The target was a bacterial SCP domain-containing protein.

Target sequence: MAVACGGGGGGSSPVTPGGSGPPVALSGLVTDDASPLPSPLAGATVSIYKAGVALTGAVPLATATTSPTGMWSVAVGPPPGSYLLQIAPADGGHATLHRNVTLAPGANAISSPQLTVLSAMEQQCITLFNQRRVALGVPSLPVDNAAMIAARAEAAGIAAWSGLGTPPNGTAAAYASAGGLGNVTGDDYDSGASDCAMATANMFAANNSFFPQNSGAAMSWFGFGIHPDPVGNSDFAAAVVQYP

Starting nanobody, numbered sequentially like the target: EVQLVESGGGLVQPGGSLRLSCAASGRTSSIYLMAWFRQAPGQEREFVAGINLRKDITLYADSVRGRFTNSRDNSKNTLYLQMNSLRAEDTAVYYCAADLPGVPGGRSPGGRYPYWGQGTLVTVSS

Predicted starting complex, target first:
Amino acid sequence: MAVACGGGGGGSSPVTPGGSGPPVALSGLVTDDASPLPSPLAGATVSIYKAGVALTGAVPLATATTSPTGMWSVAVGPPPGSYLLQIAPADGGHATLHRNVTLAPGANAISSPQLTVLSAMEQQCITLFNQRRVALGVPSLPVDNAAMIAARAEAAGIAAWSGLGTPPNGTAAAYASAGGLGNVTGDDYDSGASDCAMATANMFAANNSFFPQNSGAAMSWFGFGIHPDPVGNSDFAAAVVQYP
Amino acid sequence: EVQLVESGGGLVQPGGSLRLSCAASGRTSSIYLMAWFRQAPGQEREFVAGINLRKDITLYADSVRGRFTNSRDNSKNTLYLQMNSLRAEDTAVYYCAADLPGVPGGRSPGGRYPYWGQGTLVTVSS
Repeated sequence: MAVACGGGGGGSSPVTPGGSGPPVALSGLVTDDASPLPSPLAGATVSIYKAGVALTGAVPLATATTSPTGMWSVAVGPPPGSYLLQIAPADGGHATLHRNVTLAPGANAISSPQLTVLSAMEQQCITLFNQRRVALGVPSLPVDNAAMIAARAEAAGIAAWSGLGTPPNGTAAAYASAGGLGNVTGDDYDSGASDCAMATANMFAANNSFFPQNSGAAMSWFGFGIHPDPVGNSDFAAAVVQYP
Repeated sequence: EVQLVESGGGLVQPGGSLRLSCAASGRTSSIYLMAWFRQAPGQEREFVAGINLRKDITLYADSVRGRFTNSRDNSKNTLYLQMNSLRAEDTAVYYCAADLPGVPGGRSPGGRYPYWGQGTLVTVSS
């Protein structure tokens, strides 16, 4: 930090903004969760934001784009501290990751979860879900990695229901265990629907806007899970999250 | 939106039989799950039998398997519980419950069975 060089009276230099240290370097690798081997994700946008604040209209403190090998780097990032990392894929075949990160002085090699691959049926259901939102005059929701994990767990729990009572009441727990940010504020499910069109129509029945809307500074995102049944009539679930 | 009305409860001797009915009305075409629960005095409510109406899967609690049979009449939106070989421990208030997507006002995260009937008392007396 620079020592203030003695200025004459009256004149003042801009005061250096308070900070917690010099900017740090960051780097990492982004892959998906493809089986049997994860694929590197090219062209994904990595963004660093202040932690704990609404993302609507927020300007990232730093950004990077992943290379063809999935590698990314930021030579001059923010000072050491706690931040939100966002990794947005270049395509609609993967979910967006949101994660808290803590940056130490010096170079930081960031380990992140893999971005989950969206199946063709999941992509169809996501599209139809958001088309129904738009038809009601509300914005589409972006797809979040941890919300996808939670919604899939909910659908699998419905499929494992086997008639011994209520299915597991663990969507919020699954979201938290996947490292999700914010809180699950709504979910719904449909068991035995023939396809995405039926499941989404049923979830939006009664014309209720029961899924939360973006409101002011808050941002919502969601996941849509499917547990396929080989003879049709799969189990479907949606989970909606508000952040912060 | 959905109303459930149970009937068919009563007093019966051990070894006897009863048939419970649960009539559903309202937004019944969306119902995918109907179930019977029961609650004995001083006990927690417990699952008895359930059916996924879309998949035609019927499941039973171990305590009633082989003695109780679910069936339905889709034309009347009615679920039946045939209870045979009744025992004293089957004494309880029996409740019908239903679940469906698109619950008005939203559902609590992970919530199940938003609709319940008033219950019907089954007494199996020695």

All structures and binding effects described here were predicted by computation, and none was measured.

The first step combined p.Tyr32Phe, p.Asp99Glu and p.Gly105Ile, and was strongly disfavored by the calculation. Tyr32, in CDR1, had rested against target Tyr189 and Ser191, while CDR3 residues Asp99 and Gly105 only grazed the target. The variant had no reliable binding geometry, and no single mutation could be blamed. The starting design remained the baseline.

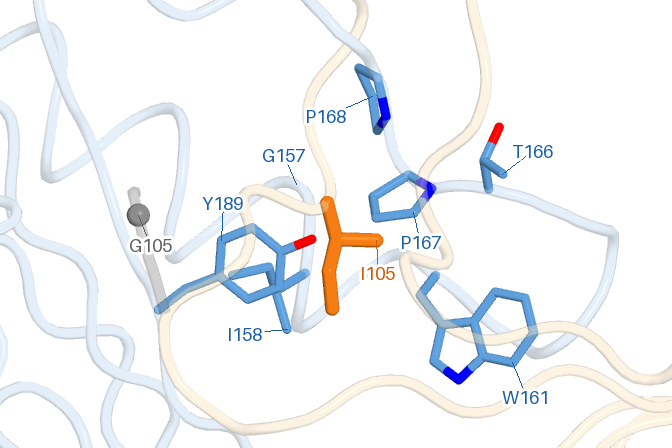
Mutation p.Gly105Ile overlaid on the earlier pose near target Trp161, Pro167 and Tyr189, with the old side chain gray, the new one orange and target residues blue. Throughout, dashed lines are the polar contacts of just the one model drawn; the text follows the consensus of the predictions, so the two can differ.

Next, p.Gly110Arg in CDR3 left predicted binding about the same. The glycine backbone had hydrogen-bonded to target Asp187, whereas arginine found no lasting partner. Neighboring Pro109 and Gly111 also lost their contacts with target Val184 and Tyr189, suggesting that this stretch contributed little in the starting pose. The mutation was not kept.

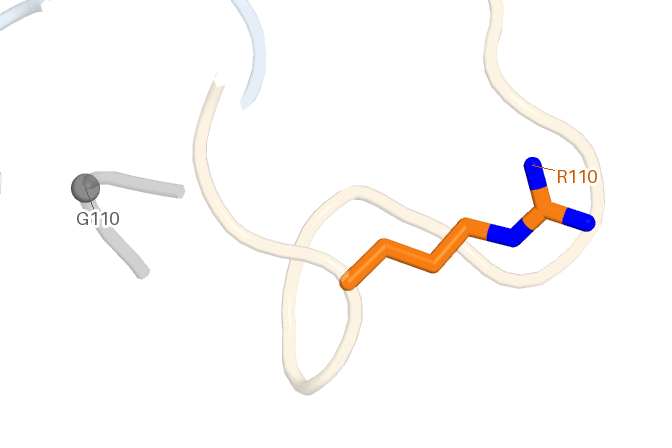
Mutation p.Gly110Arg, with no target residue close enough to be drawn.

Together, p.Tyr32Arg, p.Leu59Thr and p.Tyr113Phe were predicted to diminish binding greatly. Leu59 in CDR2 and Tyr113 in CDR3 had merely brushed target Trp161 and Gly165, respectively. Replacing the ring beside target Tyr189 with a flexible, charged chain may have cost more, but no dependable pose emerged to support that inference.

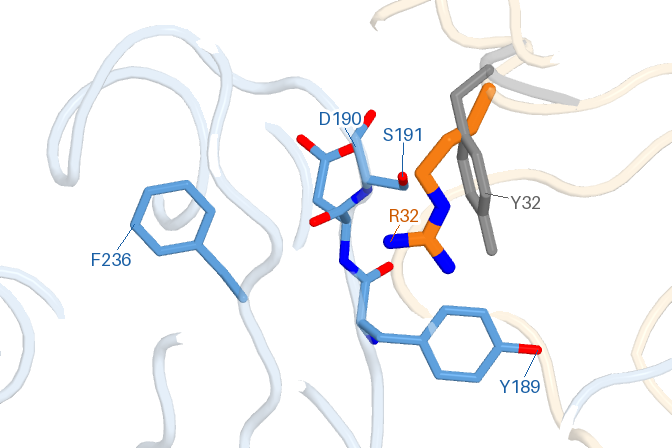
Mutation p.Tyr32Arg overlaid on the earlier pose near target Tyr189, Asp190 and Ser191.

The calculation also strongly disfavored p.Arg54Gly with p.Lys55Asn and p.Gly105Ala. In CDR2, Arg54 had formed a salt bridge with target Asp190, and Lys55 had paired with target Asp229 and Asp235. Removing both positive charges from this acidic patch plausibly explained why the variant could not be placed with confidence, although the alanine's effect was not isolated.

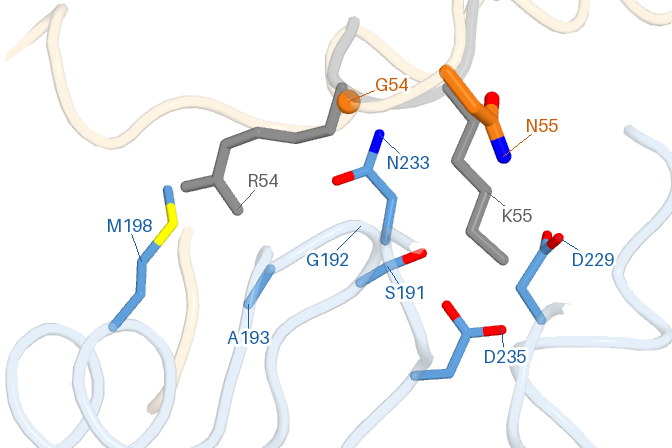
Mutations p.Arg54Gly and p.Lys55Asn overlaid on the earlier pose near target Ser191, Asp229 and Asp235.

On its own, p.Gly105Asp was predicted to diminish binding. Glycine had lain lightly against target Asn208 and Phe210; in a shifted pose, aspartate hydrogen-bonded to target Ser191 but approached the like charge of target Asp190. The binder's Arg54 lost its salt bridge, and Asn52 its bond to Ser191. The new hydrogen bonds apparently did not repay those costs.

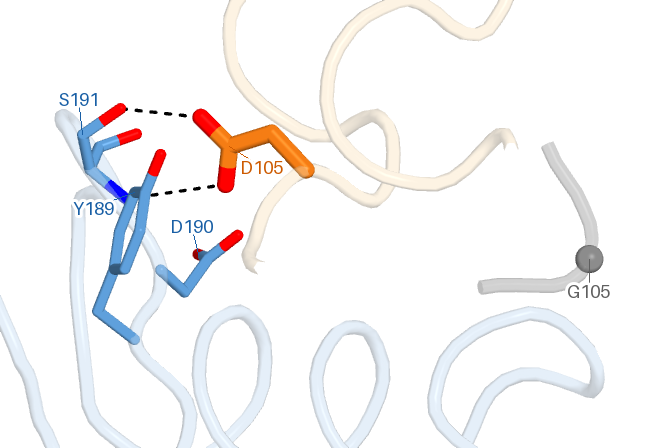
Mutation p.Gly105Asp with target Tyr189, Asp190 and Ser191.

The CDR3 mutation p.Arg112Phe was disfavored by the calculation. Arginine had stretched along target Thr166, Pro167 and Tyr189, but phenylalanine retained only Pro167. The salt bridge from binder Lys55 to target Asp229 also disappeared, as did the bond from binder Gly111 to Tyr189. A long, flexible side chain seemed to suit this surface better than a rigid ring.

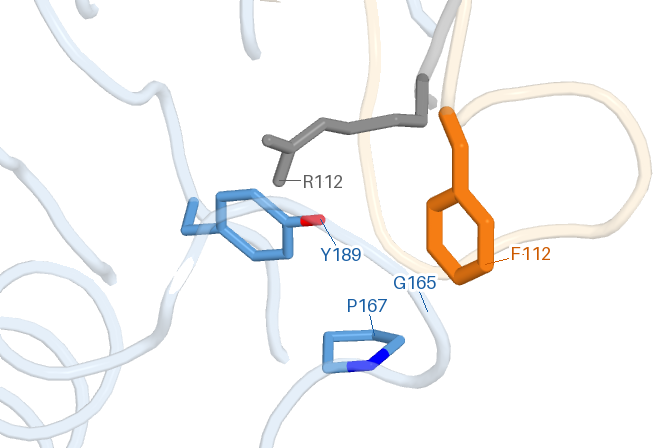
Mutation p.Arg112Phe with target Gly165, Pro167 and Tyr189.

Predicted binding diminished with p.Leu33Ile, p.Pro101Asp and p.Gly105Asn. The nanobody adopted a different pose, in which CDR1 residue 33 traded target Trp161 for Gly163 and Asn105 bonded to the backbone of target Ser191. Pro101 in CDR3 had nestled against target Asp190, Asn202 and Met203, while aspartate only skimmed Gly192. A carboxylate was probably ill suited to proline's partly acidic, partly nonpolar site, though the mutations were not separated.

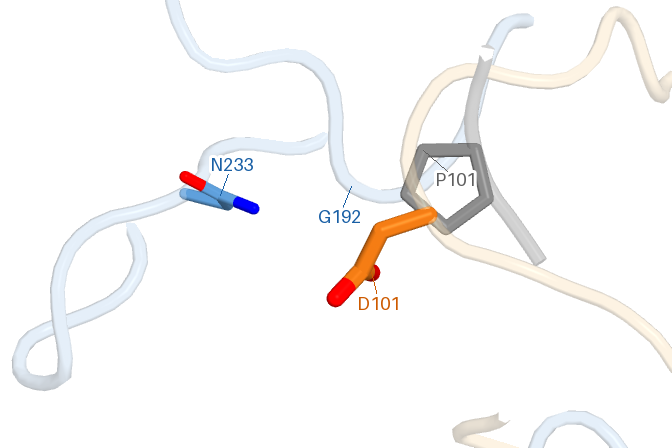
Mutation p.Pro101Asp with target Gly192 and Asn233.

A step within CDR3, p.Gly102Ser with p.Val103Ile and p.Pro109Trp, was heavily disfavored by the calculation. The Gly102 backbone had bonded to target Asp188, Val103 had sat at the fringe of the interface, and Pro109 had leaned on target Val184. Each replacement added bulk and might have disturbed the loop, but no credible pose was available to show how.

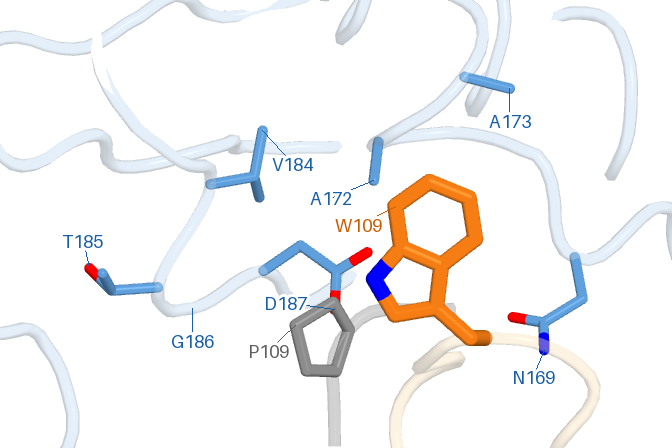
Mutation p.Pro109Trp overlaid on the earlier pose near target Asn169, Val184 and Asp187.

In CDR2, p.Gly50Asn was predicted to boost binding. Glycine had made no steady contact, and asparagine only lightly touched target Trp161 and Ser162, so the gain may have come from the accompanying shift in pose. Framework Phe37 met target Leu164, while framework Phe47 moved from Leu164 to Ser162. Binder Pro109 left target Val184, and Gly110 exchanged its bond to target Asp187 for one to the Thr166 backbone. This variant became the baseline.

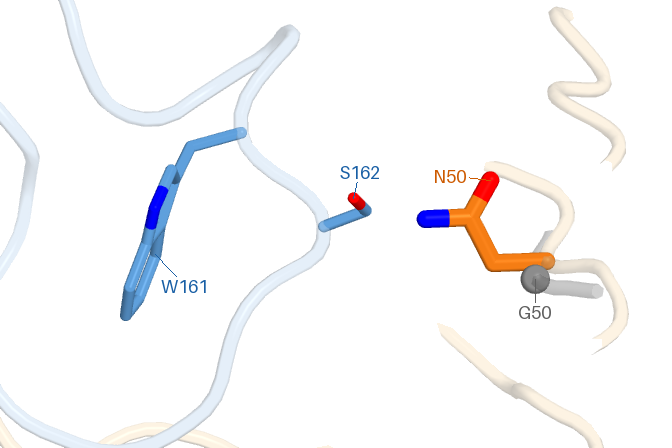
Mutation p.Gly50Asn with target Trp161 and Ser162.

Against the new baseline, p.Asp99Glu, p.Pro101Glu and p.Gly102Thr were predicted to diminish binding sharply. Asp99 had come to hydrogen-bond with target Tyr189, while Pro101 and Gly102 had kept their earlier partners. No reliable pose was found. Added negative charge near target Asp188 and Asp190, or loss of proline's restraint on the loop, could have been responsible.

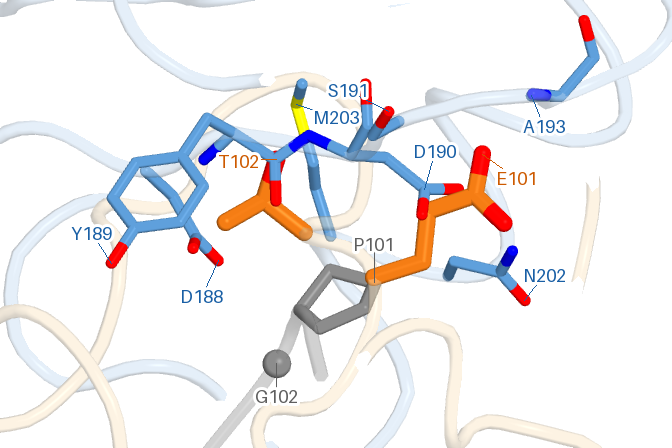
Mutations p.Pro101Glu and p.Gly102Thr overlaid on the earlier pose near target Asp188, Asp190 and Met203.

The combination of p.Pro101Gln, p.Gly102Thr and p.Gly110Arg was likewise strongly disfavored by the calculation, leaving the binding geometry unresolved. Because no acid was introduced, repulsion between acids could not explain this result. Losing proline's fit against target Met203, or crowding the backbone bonds to target Asp188 and Thr166, remained possible causes.

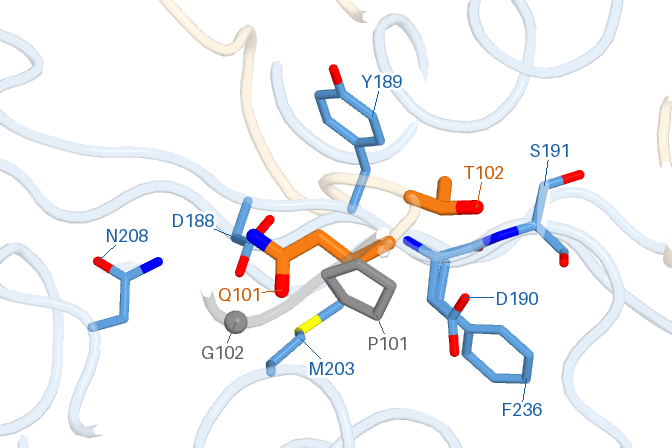
Mutations p.Pro101Gln and p.Gly102Thr overlaid on the earlier pose near target Asp188, Tyr189 and Met203.

The single mutation p.Gly110Ile produced a large fall in predicted binding, with no convincing pose. The backbone bond between Gly110 and target Thr166 may have required a close approach or a turn that a beta-branched residue resisted. Arginine had been tolerated here earlier, but on a baseline with a different pose.

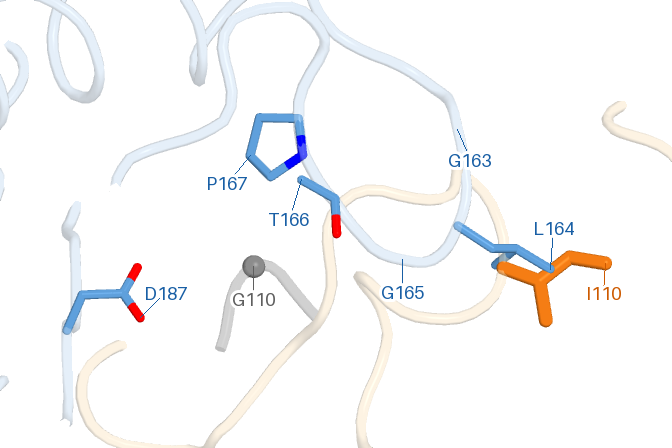
Mutation p.Gly110Ile overlaid on the earlier pose near target Gly165, Thr166 and Asp187.

With p.Arg54Lys, p.Gly105Val and p.Gly110Gln, predicted binding again diminished greatly. Arg54 had engaged both target Asp190 and the Ser191 backbone, a pattern that lysine might not reproduce despite keeping the charge. Gly105 had lacked a steady partner, and Gly110 had held target Thr166. Without a trustworthy pose, their contributions could not be distinguished.

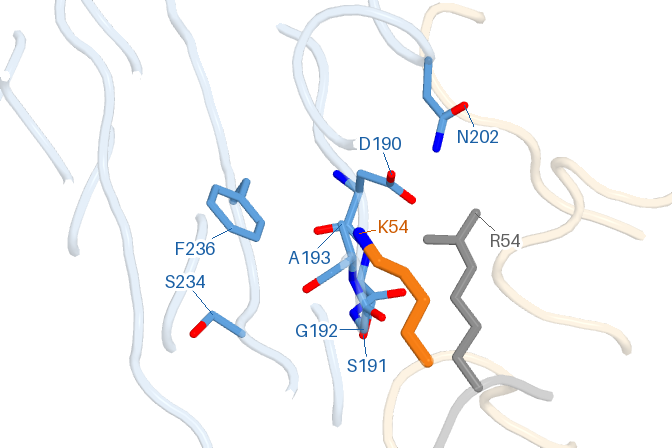
Mutation p.Arg54Lys overlaid on the earlier pose near target Asp190, Ser191 and Gly192.

The CDR2 mutation p.Asn52Thr was strongly disfavored by the calculation, and its placement on the target was uncertain. Asparagine had hydrogen-bonded to target Ser191. The shorter, branched threonine may have missed that partner or altered the loop carrying Arg54 and Lys55.

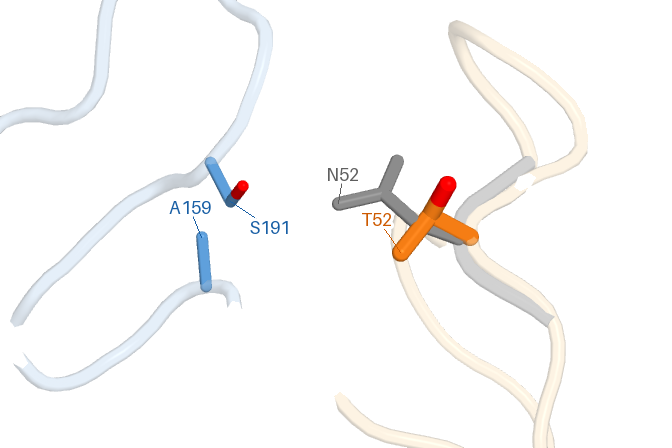
Mutation p.Asn52Thr overlaid on the earlier pose near target Ala159 and Ser191.

The next step joined p.Tyr32Phe, p.Gly102Ala and p.Gly105Glu, and was predicted to boost binding. Phe32 preserved the packing against target Tyr189 and Ser191, and Glu105 only grazed target Ser209. Ala102 kept the backbone bond to target Asp188 while adding contact with Met203, Ala205 and Ala206, making its methyl group a plausible but unproven source of the gain. As the pose shifted, binder Leu33 settled against target Trp161 and Pro167, and Phe47 replaced Phe37 against target Leu164. Asn52 lost its bond to target Ser191, so that bond alone seemed insufficient to explain the threonine result. All three mutations were retained.

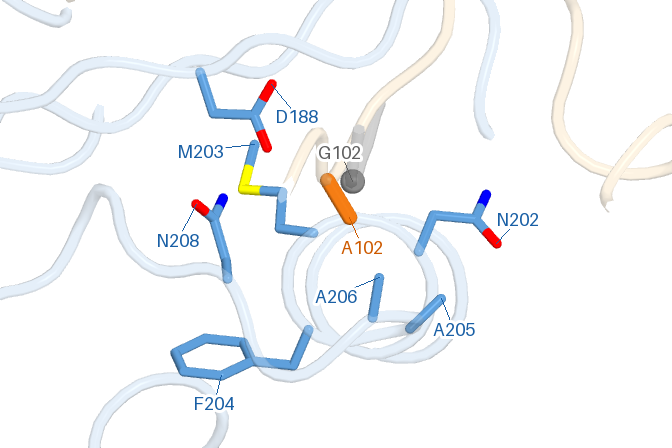
Mutation p.Gly102Ala with target Asp188, Met203, Ala205 and Ala206.

The best design thus carried p.Tyr32Phe, p.Gly50Asn, p.Gly102Ala and p.Gly105Glu. Its predicted binding was far better than that of the starting nanobody, although the modelled interface was only moderately certain.

Final sequence: EVQLVESGGGLVQPGGSLRLSCAASGRTSSIFLMAWFRQAPGQEREFVANINLRKDITLYADSVRGRFTNSRDNSKNTLYLQMNSLRAEDTAVYYCAADLPAVPEGRSPGGRYPYWGQGTLVTVSS

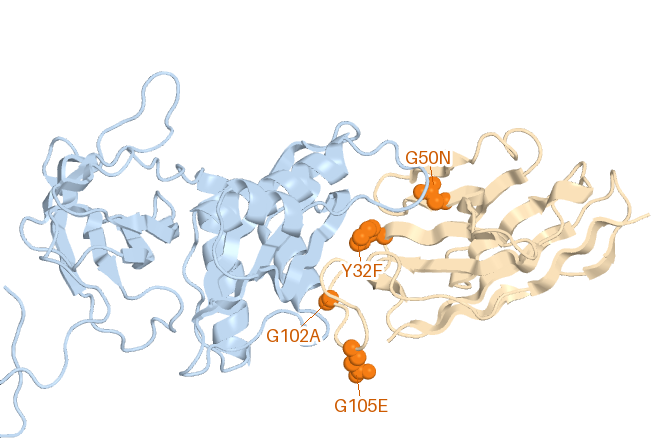
The final complex, with the target pale blue, the binder pale orange and side chains differing from the start shown as orange spheres.

Overall, the predictions favored positive side chains facing the target's acids: binder Arg54 at Asp190, Lys55 at Asp229 and Asp235, and Arg112 at Glu154 and Asp187. Around target Tyr189, they favored an aromatic ring at binder position 32 and a hydrogen-bonding aspartate at 99. Compact Pro101 and Ala102 suited the surface around target Met203, while binder Leu33, Phe47, Leu59 and Tyr113 covered the loop from target Trp161 to Pro167, with Asn50 bonding to its backbone. Asparagine at binder position 52 and glycine at 110 were best retained. The predictions argued against an acid close to target Asp190, phenylalanine at binder position 112 and, on evidence from combined mutations only, removing the CDR2 charges or replacing Pro101.